Scientist: The target is a NIPSNAP family protein from Deinococci, possibly just one domain of it, and the binder is a nanobody.

Target sequence: MLLVRDVFQLHFGKTREALALIQEGRAIERRMGYPLSRVLVDVTGPYYTLVNESEFDSLGQLEAALGQMSQDAEWRQWYERFIPLVREGRREVYRVVE

Starting nanobody: QVQLVESGGGLVQAGDSLTLSCAASGRTEYTKANGWFRQHPGKEREFVASIKWKGGSTYYADSVKGRFTISRDDVKNMVYLQMNSLKPEDTAVYYCAAALFSKNVVNPGAYAYWGQGTQVTVSS

Co-folded model of the target and the binder:
């Protein structure tokens, strides 16, 4: 089990707008059969941080899922609306050891 | 990364039975569900049947319940659709599909991989 965190550093003042778009993105993911992601925002640390957290069985499944998303027209239209809100970001991947 | 190849289509009479096969190859370990869809001329693909790998749960469109059975052989990486009591309205191109996850398996949007299709024609 892998835990994937997409950490978005938003432009100042953009959290409300980004959260609204994230709900649209979650609806797209639900249509595509993806497990619901968890959405987090900062309480402390760098201001205007938004984290989308999801789970995958392997790096191979993650890569296949990213390919499926990138080929979906609704997702690409959503992405074009989301990226202007983001100043920078990173992807963190952890192995779950339970 | 996953390739799907359907076979077993053809021309049959109303009331006949037919078995479709789907051979999966490549990185099949990334997938969690299989489905069959069909496309009538000039229409969008419609759901026929699906099977989840874990637990083996099956789902059927109302129009095929009781007549069609989906099954999977995980050793051979084969997916089957047994079609009994065929009707002229079953005439379509049938597609095998594979999904990366086991949620929303009745929706074509959940499927990442698709075969080329096999024609089934049911005459009166």
């Amino acid at each position: 089990m892998l835990l994937v965190r997409d950490v978005f550093q938003l432009h100042f003042g953009k959290t409300r707008e980004a959260l609204a778009l994230i709900q649209e993105g979650r609806a797209i993911e639900r249509r595509m059969g993806y497990p619901l992601s968890r959405v987090l925002v900062d309480v402390t640390g760098p201001y205007y941080t938004l984290v989308n957290e999801s789970e995958f069985d392997s790096l191979g499944q993650l890569e296949a899922a990213l390919g499926q998303m990138s080929q979906d027209a609704e997702w690409r239209q959503w992405y074009e609306r989301f990226i202007p809100l983001v100043r920078e970001g990173r992807r963190e991947v952890y192995r779950v050891v339970e | 990364q996953v390739q799907l190849v359907e076979s077993g289509g053809g021309l049959v009479q109303a009331g006949d039975s037919l078995t479709l096969s789907c051979a999966a190859s490549g990185r099949t370990e990334y997938t969690k569900a299989n489905g069959w869809f069909r496309q009538h001329p000039g229409k969008e693909r419609e759901f026929v049947a699906s099977i989840k790998w874990k637990g083996g749960s099956t789902y059927y469109a109302d129009s095929v319940k009781g007549r069609f059975t989906i099954s999977r052989d995980d050793v051979k990486n084969m997916v089957y659709l047994q079609m009994n009591s065929l009707k002229p309205e079953d005439t379509a191109v049938y597609y095998c599909a594979a999904a990366l996850f086991s949620k929303n398996v009745v929706n074509p949007g959940a499927y990442a991989y698709w075969g080329q299709g096999t024609q089934v024609t049911v005459s009166s």

Where do they meet?

Colleague: The site spans the target's helical residues R30 to M32, the loop G33 to P35, a strand and loop from E55 to S58, and helical positions from G60 to Q68. The nanobody reaches it with CDR1 and CDR3. Numbering is sequential along each chain, not by an antibody scheme. All structures and effects on binding are a model's predictions, presumably reasonable but not measured.

Scientist: Each trial makes substitutions in the parent, the best nanobody so far. Does A112N, in CDR3, make it stick better?

Colleague: No, predicted binding is far worse. A112 rests against the target's Q68, and with asparagine the complex has no reliable pose. This spot may prefer a nonpolar side chain.

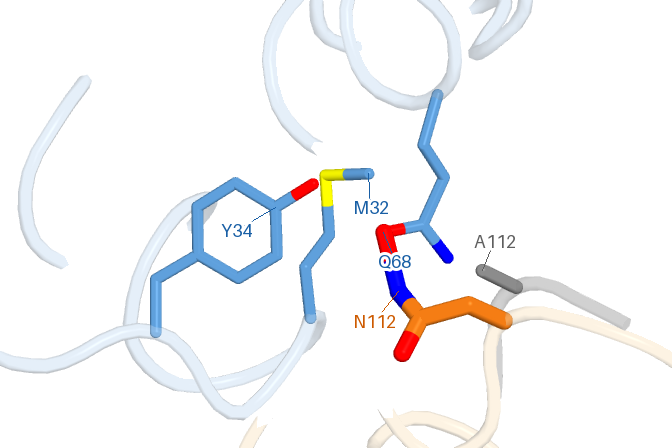
A112N beside the target's M32, Y34 and Q68, with the old side chain gray, the new one orange and target residues blue. The close-ups each come from a single predicted structure, whose polar contacts are dashed; some don't hold up in repeat predictions, and the text doesn't count them.

Scientist: Is binding preserved with K103N/N104R/A110P, all in CDR3?

Colleague: Preserved and improved, in the prediction, so this becomes the parent. K103 lay against the target's G33 and P35, whereas N103 hydrogen-bonds to the G33 backbone. R104 keeps the asparagine's bond to the target's R30 backbone and packs there despite the like charge, but gives up the bond to R31. Where A110 only grazed the target, P110 covers M32 and G33 and makes a backbone hydrogen bond to Q68. The binder's L100 also gains contact with Q68, and its F101 with G33. CDR3 seems better seated, though no single substitution can take the credit.

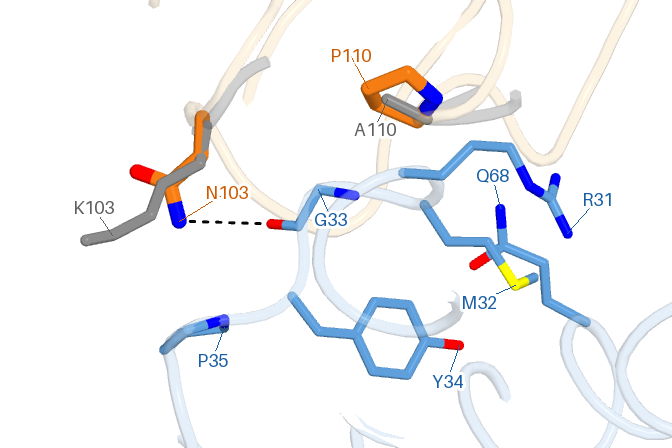
A110P and K103N with the target's R31 to P35 and Q68.

Scientist: Will the target be bound less tightly after K32L/L100P/P110L/Y111L?

Colleague: Yes, far less tightly by prediction, and no dependable pose emerges. Leucine cannot form the binder's K32 salt bridge to the target's D57. Proline lacks a backbone NH, which could disrupt L100's hydrogen bond to the target's Q61. P110's fit is also at risk, while Y111 hardly touched the target. Several losses may add up.

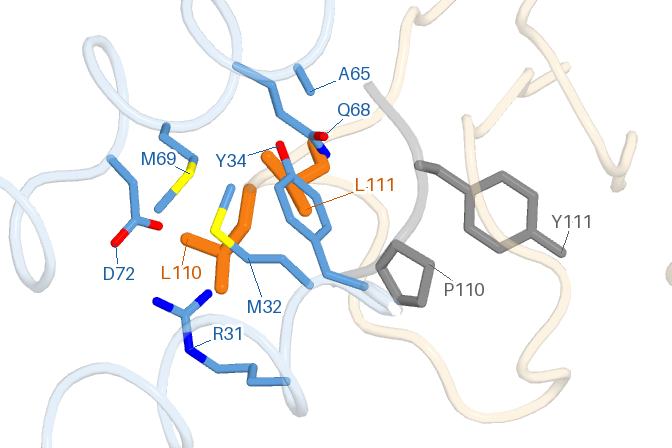
P110L and Y111L laid onto the parent's pose, near the target's R31, M32, Y34 and Q68.

Scientist: Does Y30I/N103I/G109L improve the grip?

Colleague: No, the computed grip is much weaker. In CDR1, I30 meets the target's G60 and Q61 as tyrosine did. In CDR3, L109 reaches the target's R31, which glycine only brushed, but I103 loses the hydrogen bond to G33. The binder's F101 leaves G33 and Q61, and its L100 leaves Q68, suggesting that CDR3 shifts.

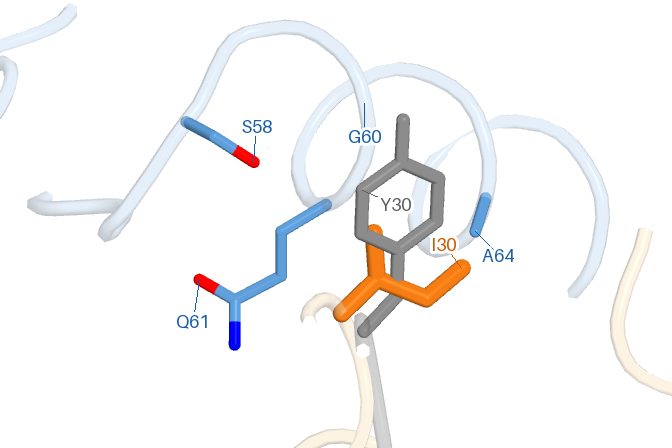
Y30I beside the target's S58, G60, Q61 and A64.

Scientist: Does binding survive R104G/P110E/A112G?

Colleague: No, it is predicted to fall sharply, with no convincing placement. The replaced side chains lay against the target's R30, M32, G33 and Q68. Adding two glycines while removing a proline probably loosens the loop as well as stripping that packing.

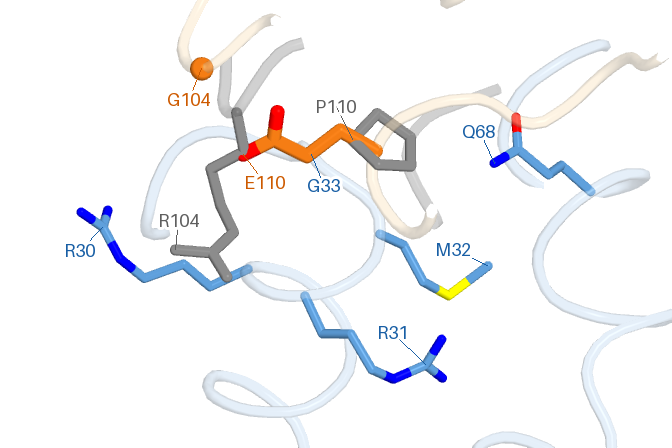
P110E and R104G with the target's R30 to G33 and Q68.

Scientist: Is the target held less tightly after R104W alone?

Colleague: Yes, less tightly in the model. Tryptophan still lies against the target's R30 and removes the like charge, but the hydrogen bond to that backbone disappears. A well-placed donor seems to matter more here than bulk.

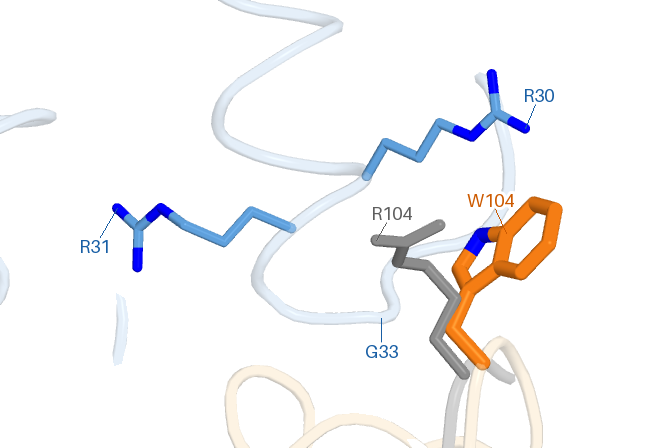
R104W beside the target's R30, R31 and G33.

Scientist: Does F101A/R104I/P110A/Y111K make the nanobody stick better?

Colleague: No, expected binding is far worse, and the pose becomes uncertain. The F101 ring touched the target's G33, Y34, P35, F56 and Q61, a patch alanine cannot span. That is a plausible cause, but R104's hydrogen-bonding side chain and P110's ring go at the same time.

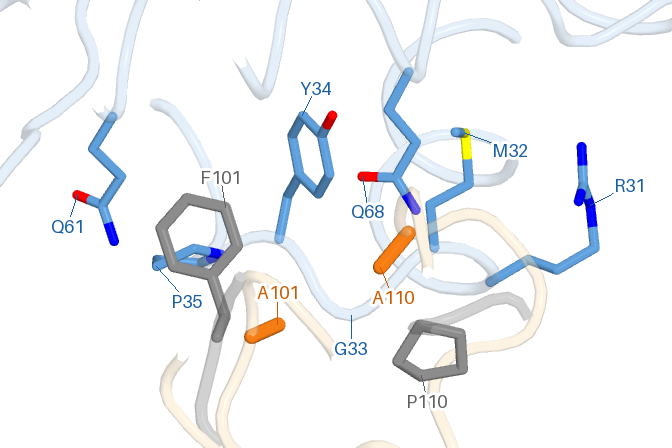
F101A and P110A laid onto the parent's pose, near the target's G33, Y34, P35 and Q61.

Scientist: Is binding preserved in Y30P/K32R/L100I/P110K?

Colleague: No, the prediction is greatly reduced, though much looks intact. R32 keeps the salt bridge to the target's D57, I100 keeps leucine's contacts, and P30 trades the target's Q61 for A64. The binder's R27 and E29 even gain polar links to the target's E63 and S58. However, K110 lacks proline's backbone bond to Q68, R104 loses its bond to the target's R30, and N103 stops packing against G33. The CDR1 gains apparently cannot offset the CDR3 losses.

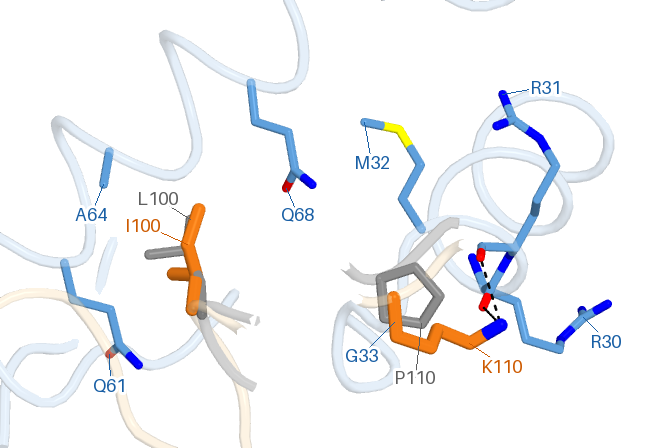
L100I and P110K with the target's R30 to G33, Q61, A64 and Q68.

Scientist: Will Y30H loosen the hold?

Colleague: No, the modelled hold is about equally tight, and the parent stays. Histidine sits against the target's G60 and Q61 just as tyrosine does, so the tyrosine hydroxyl looks dispensable.

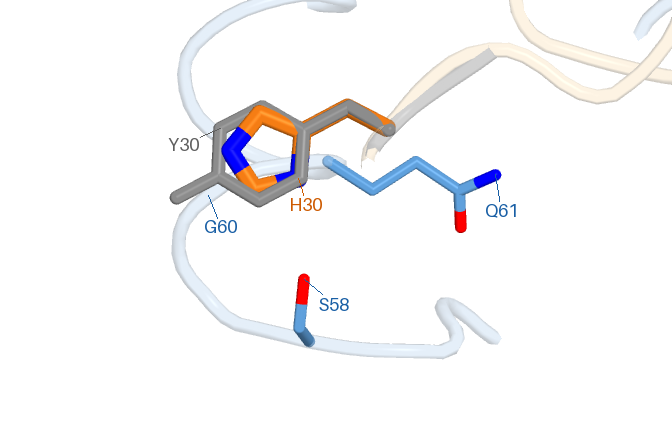
Y30H beside the target's S58, G60 and Q61.

Scientist: Does L100I/N103V/A112V/Y113W strengthen binding?

Colleague: No, predicted binding drops steeply, leaving no trustworthy pose. Valine cannot make N103's side-chain hydrogen bond to the target's G33. L100 and A112 lay along the helix bearing the target's A64, A65 and Q68, which Y113 only skimmed. Three side chains branched close to the backbone might distort CDR3, but their effects cannot be separated.

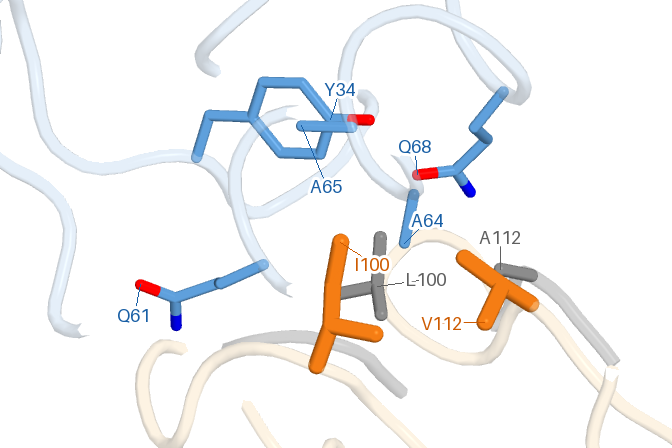
L100I and A112V with the target's Y34, Q61, A64, A65 and Q68.

Scientist: Is binding retained with K32Y/R104D/Y111N?

Colleague: No, it is expected to be much weaker, and the model cannot place the nanobody with confidence. Y111 had little contact to lose. The other substitutions remove the positive charge paired with the target's D57 and the donor facing its R30 backbone, so two polar anchors probably go together.

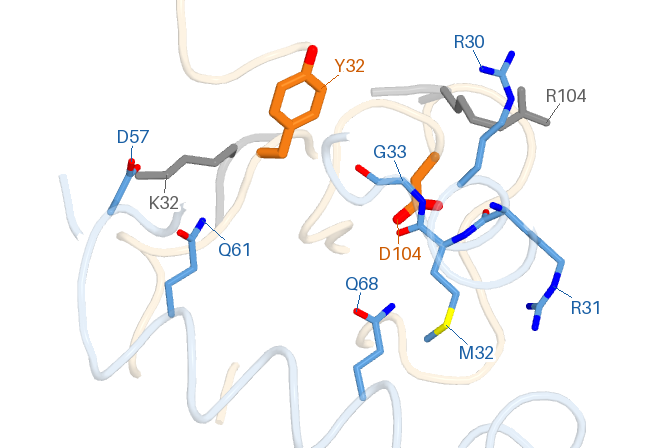
R104D and K32Y laid onto the parent's pose, near the target's R30, R31 and D57.

Scientist: Will the target be bound less tightly after Y30I by itself?

Colleague: No, more tightly by prediction, and this is the new parent. Isoleucine touches the same target residues, G60 and Q61, while the binder's L100 loses Q68, so the contacts do not explain the gain. The earlier setback with Y30I probably came from N103I, G109L or the combination.

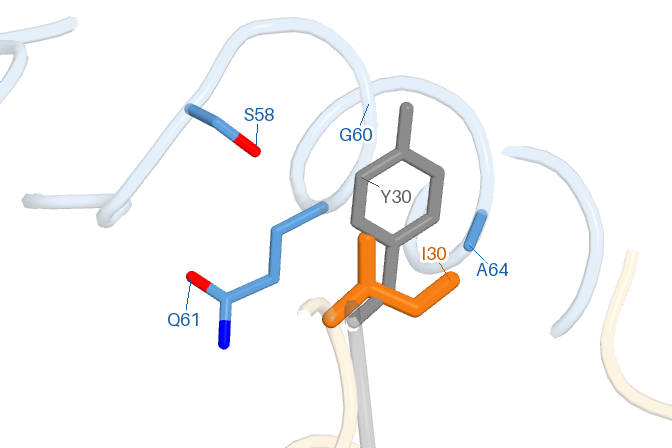
Y30I with the target's S58, G60, Q61 and A64.

Scientist: Does N103Y/R104D/G109E make it stick better?

Colleague: No, computed binding is worse. Y103 rests on the target's P35 instead of bonding to G33, and D104 loses arginine's hold on the target's R30. E109, like glycine, makes only glancing contact, and the binder's F101 slips off G33. Losing both hydrogen bonds to the target backbone is a likely cost.

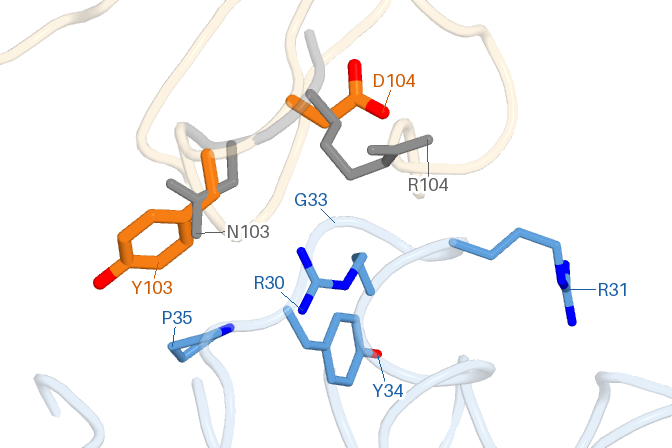
N103Y and R104D with the target's R30, R31, G33, Y34 and P35.

Scientist: Is binding preserved with R27G/I30G/N103D?

Colleague: No, it is heavily reduced in the prediction. G27 loses arginine's faint touch on the target's G60. G30 makes a backbone hydrogen bond to Q61 but gives up isoleucine's packing. D103 swaps the G33 bond for a salt bridge to the target's R30. The new polar contacts apparently do not compensate, and two glycines may make CDR1 too flexible.

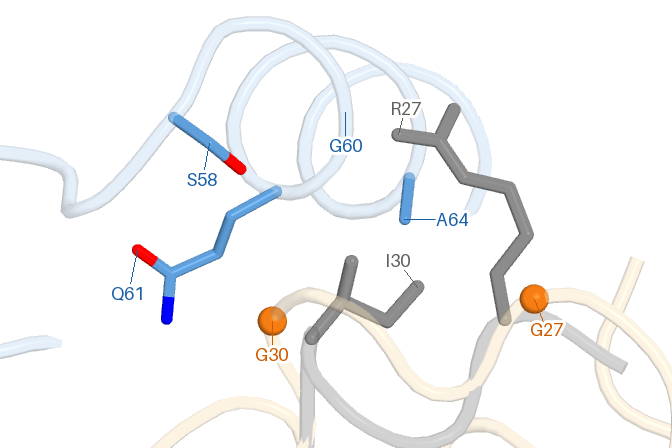
I30G and R27G beside the target's S58, G60, Q61 and A64.

Scientist: Does R27M/S102P/G109Q/A112L weaken the hold?

Colleague: No, the predicted hold is tighter, so all four carry forward. Q109 packs against the target's R31, which glycine merely grazed, and L112 offers Q68 a larger nonpolar surface than alanine. The binder's I30 and P110 make backbone hydrogen bonds to Q61 and Q68 that the parent lacks. M27 stays marginal. P102, like serine, has no lasting target contact, though it may stiffen CDR3. The gain belongs to the set.

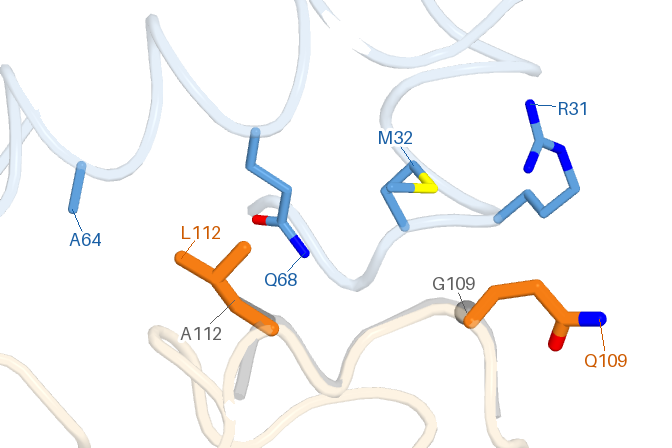
G109Q and A112L with the target's R31, M32, A64 and Q68.

Scientist: Does I30T improve binding?

Colleague: No, modelled binding is worse. Threonine still touches the target's G60 and Q61, but the backbone hydrogen bond to Q61 is gone. Being smaller and more polar than isoleucine, it may seat CDR1 less well.

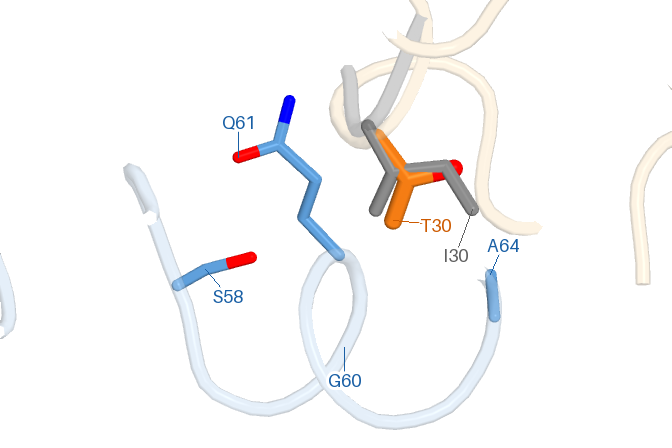
I30T beside the target's S58, G60, Q61 and A64.

Scientist: Is binding preserved with R104D alone?

Colleague: No, it is predicted to be reduced. An acid might seem a natural partner for the target's R30 and R31, yet D104 forms no salt bridge and only brushes G33. Arginine packs against both and bonds to the R30 backbone. As with tryptophan, losing that bond seems to outweigh relieving the like charge.

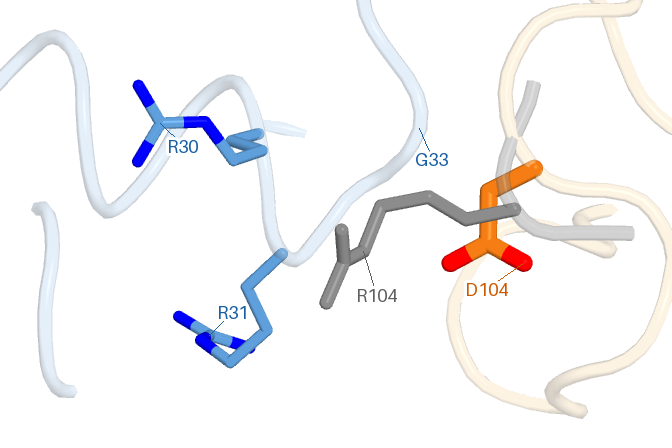
R104D beside the target's R30, R31 and G33.

Scientist: Which design comes out best overall?

Colleague: The one carrying R27M/Y30I/S102P/K103N/N104R/G109Q/A110P/A112L. It is predicted to bind far better than the start, with a confidently modelled interface.

Final nanobody: QVQLVESGGGLVQAGDSLTLSCAASGMTEITKANGWFRQHPGKEREFVASIKWKGGSTYYADSVKGRFTISRDDVKNMVYLQMNSLKPEDTAVYYCAAALFPNRVVNPQPYLYWGQGTQVTVSS

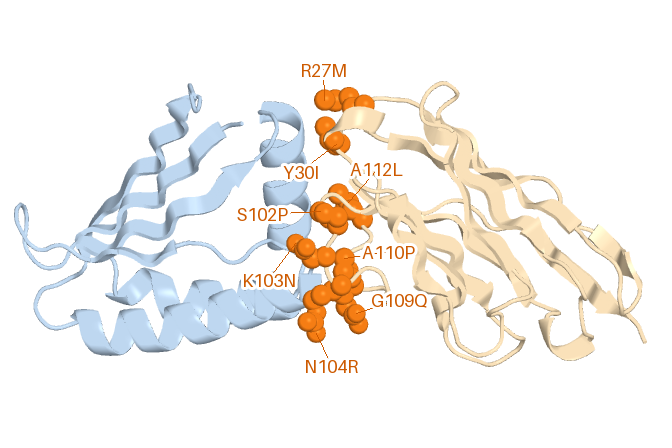
The whole final complex, with the target pale blue, the binder pale orange and side chains that differ from the start as orange spheres.

Scientist: So what does this target want from a binder?

Colleague: The predictions favor nonpolar packing flanked by hydrogen bonds to the target's backbone. In CDR3, that means aromatic F101 across the target's G33 to P35, F56 and Q61, with L100 against A64 and A65. The donors N103 and R104 meet the backbone of the target's G33 and R30. P110 covers the target's M32 and G33, Q109 meets R31, and nonpolar L112 meets Q68. In CDR1, they favor isoleucine at 30, against the target's G60 and Q61, and a positive side chain at 32 for D57.

The evidence is most direct at binder positions 30, 104 and 112, since the others change only in groups. The predictions argue against threonine at 30, tryptophan or aspartate at 104, and asparagine at 112. More tentatively, avoid shrinking F101, replacing contact side chains with glycine, or trading hydrogen bonds to the target's backbone for bulk or an appealing charge pair.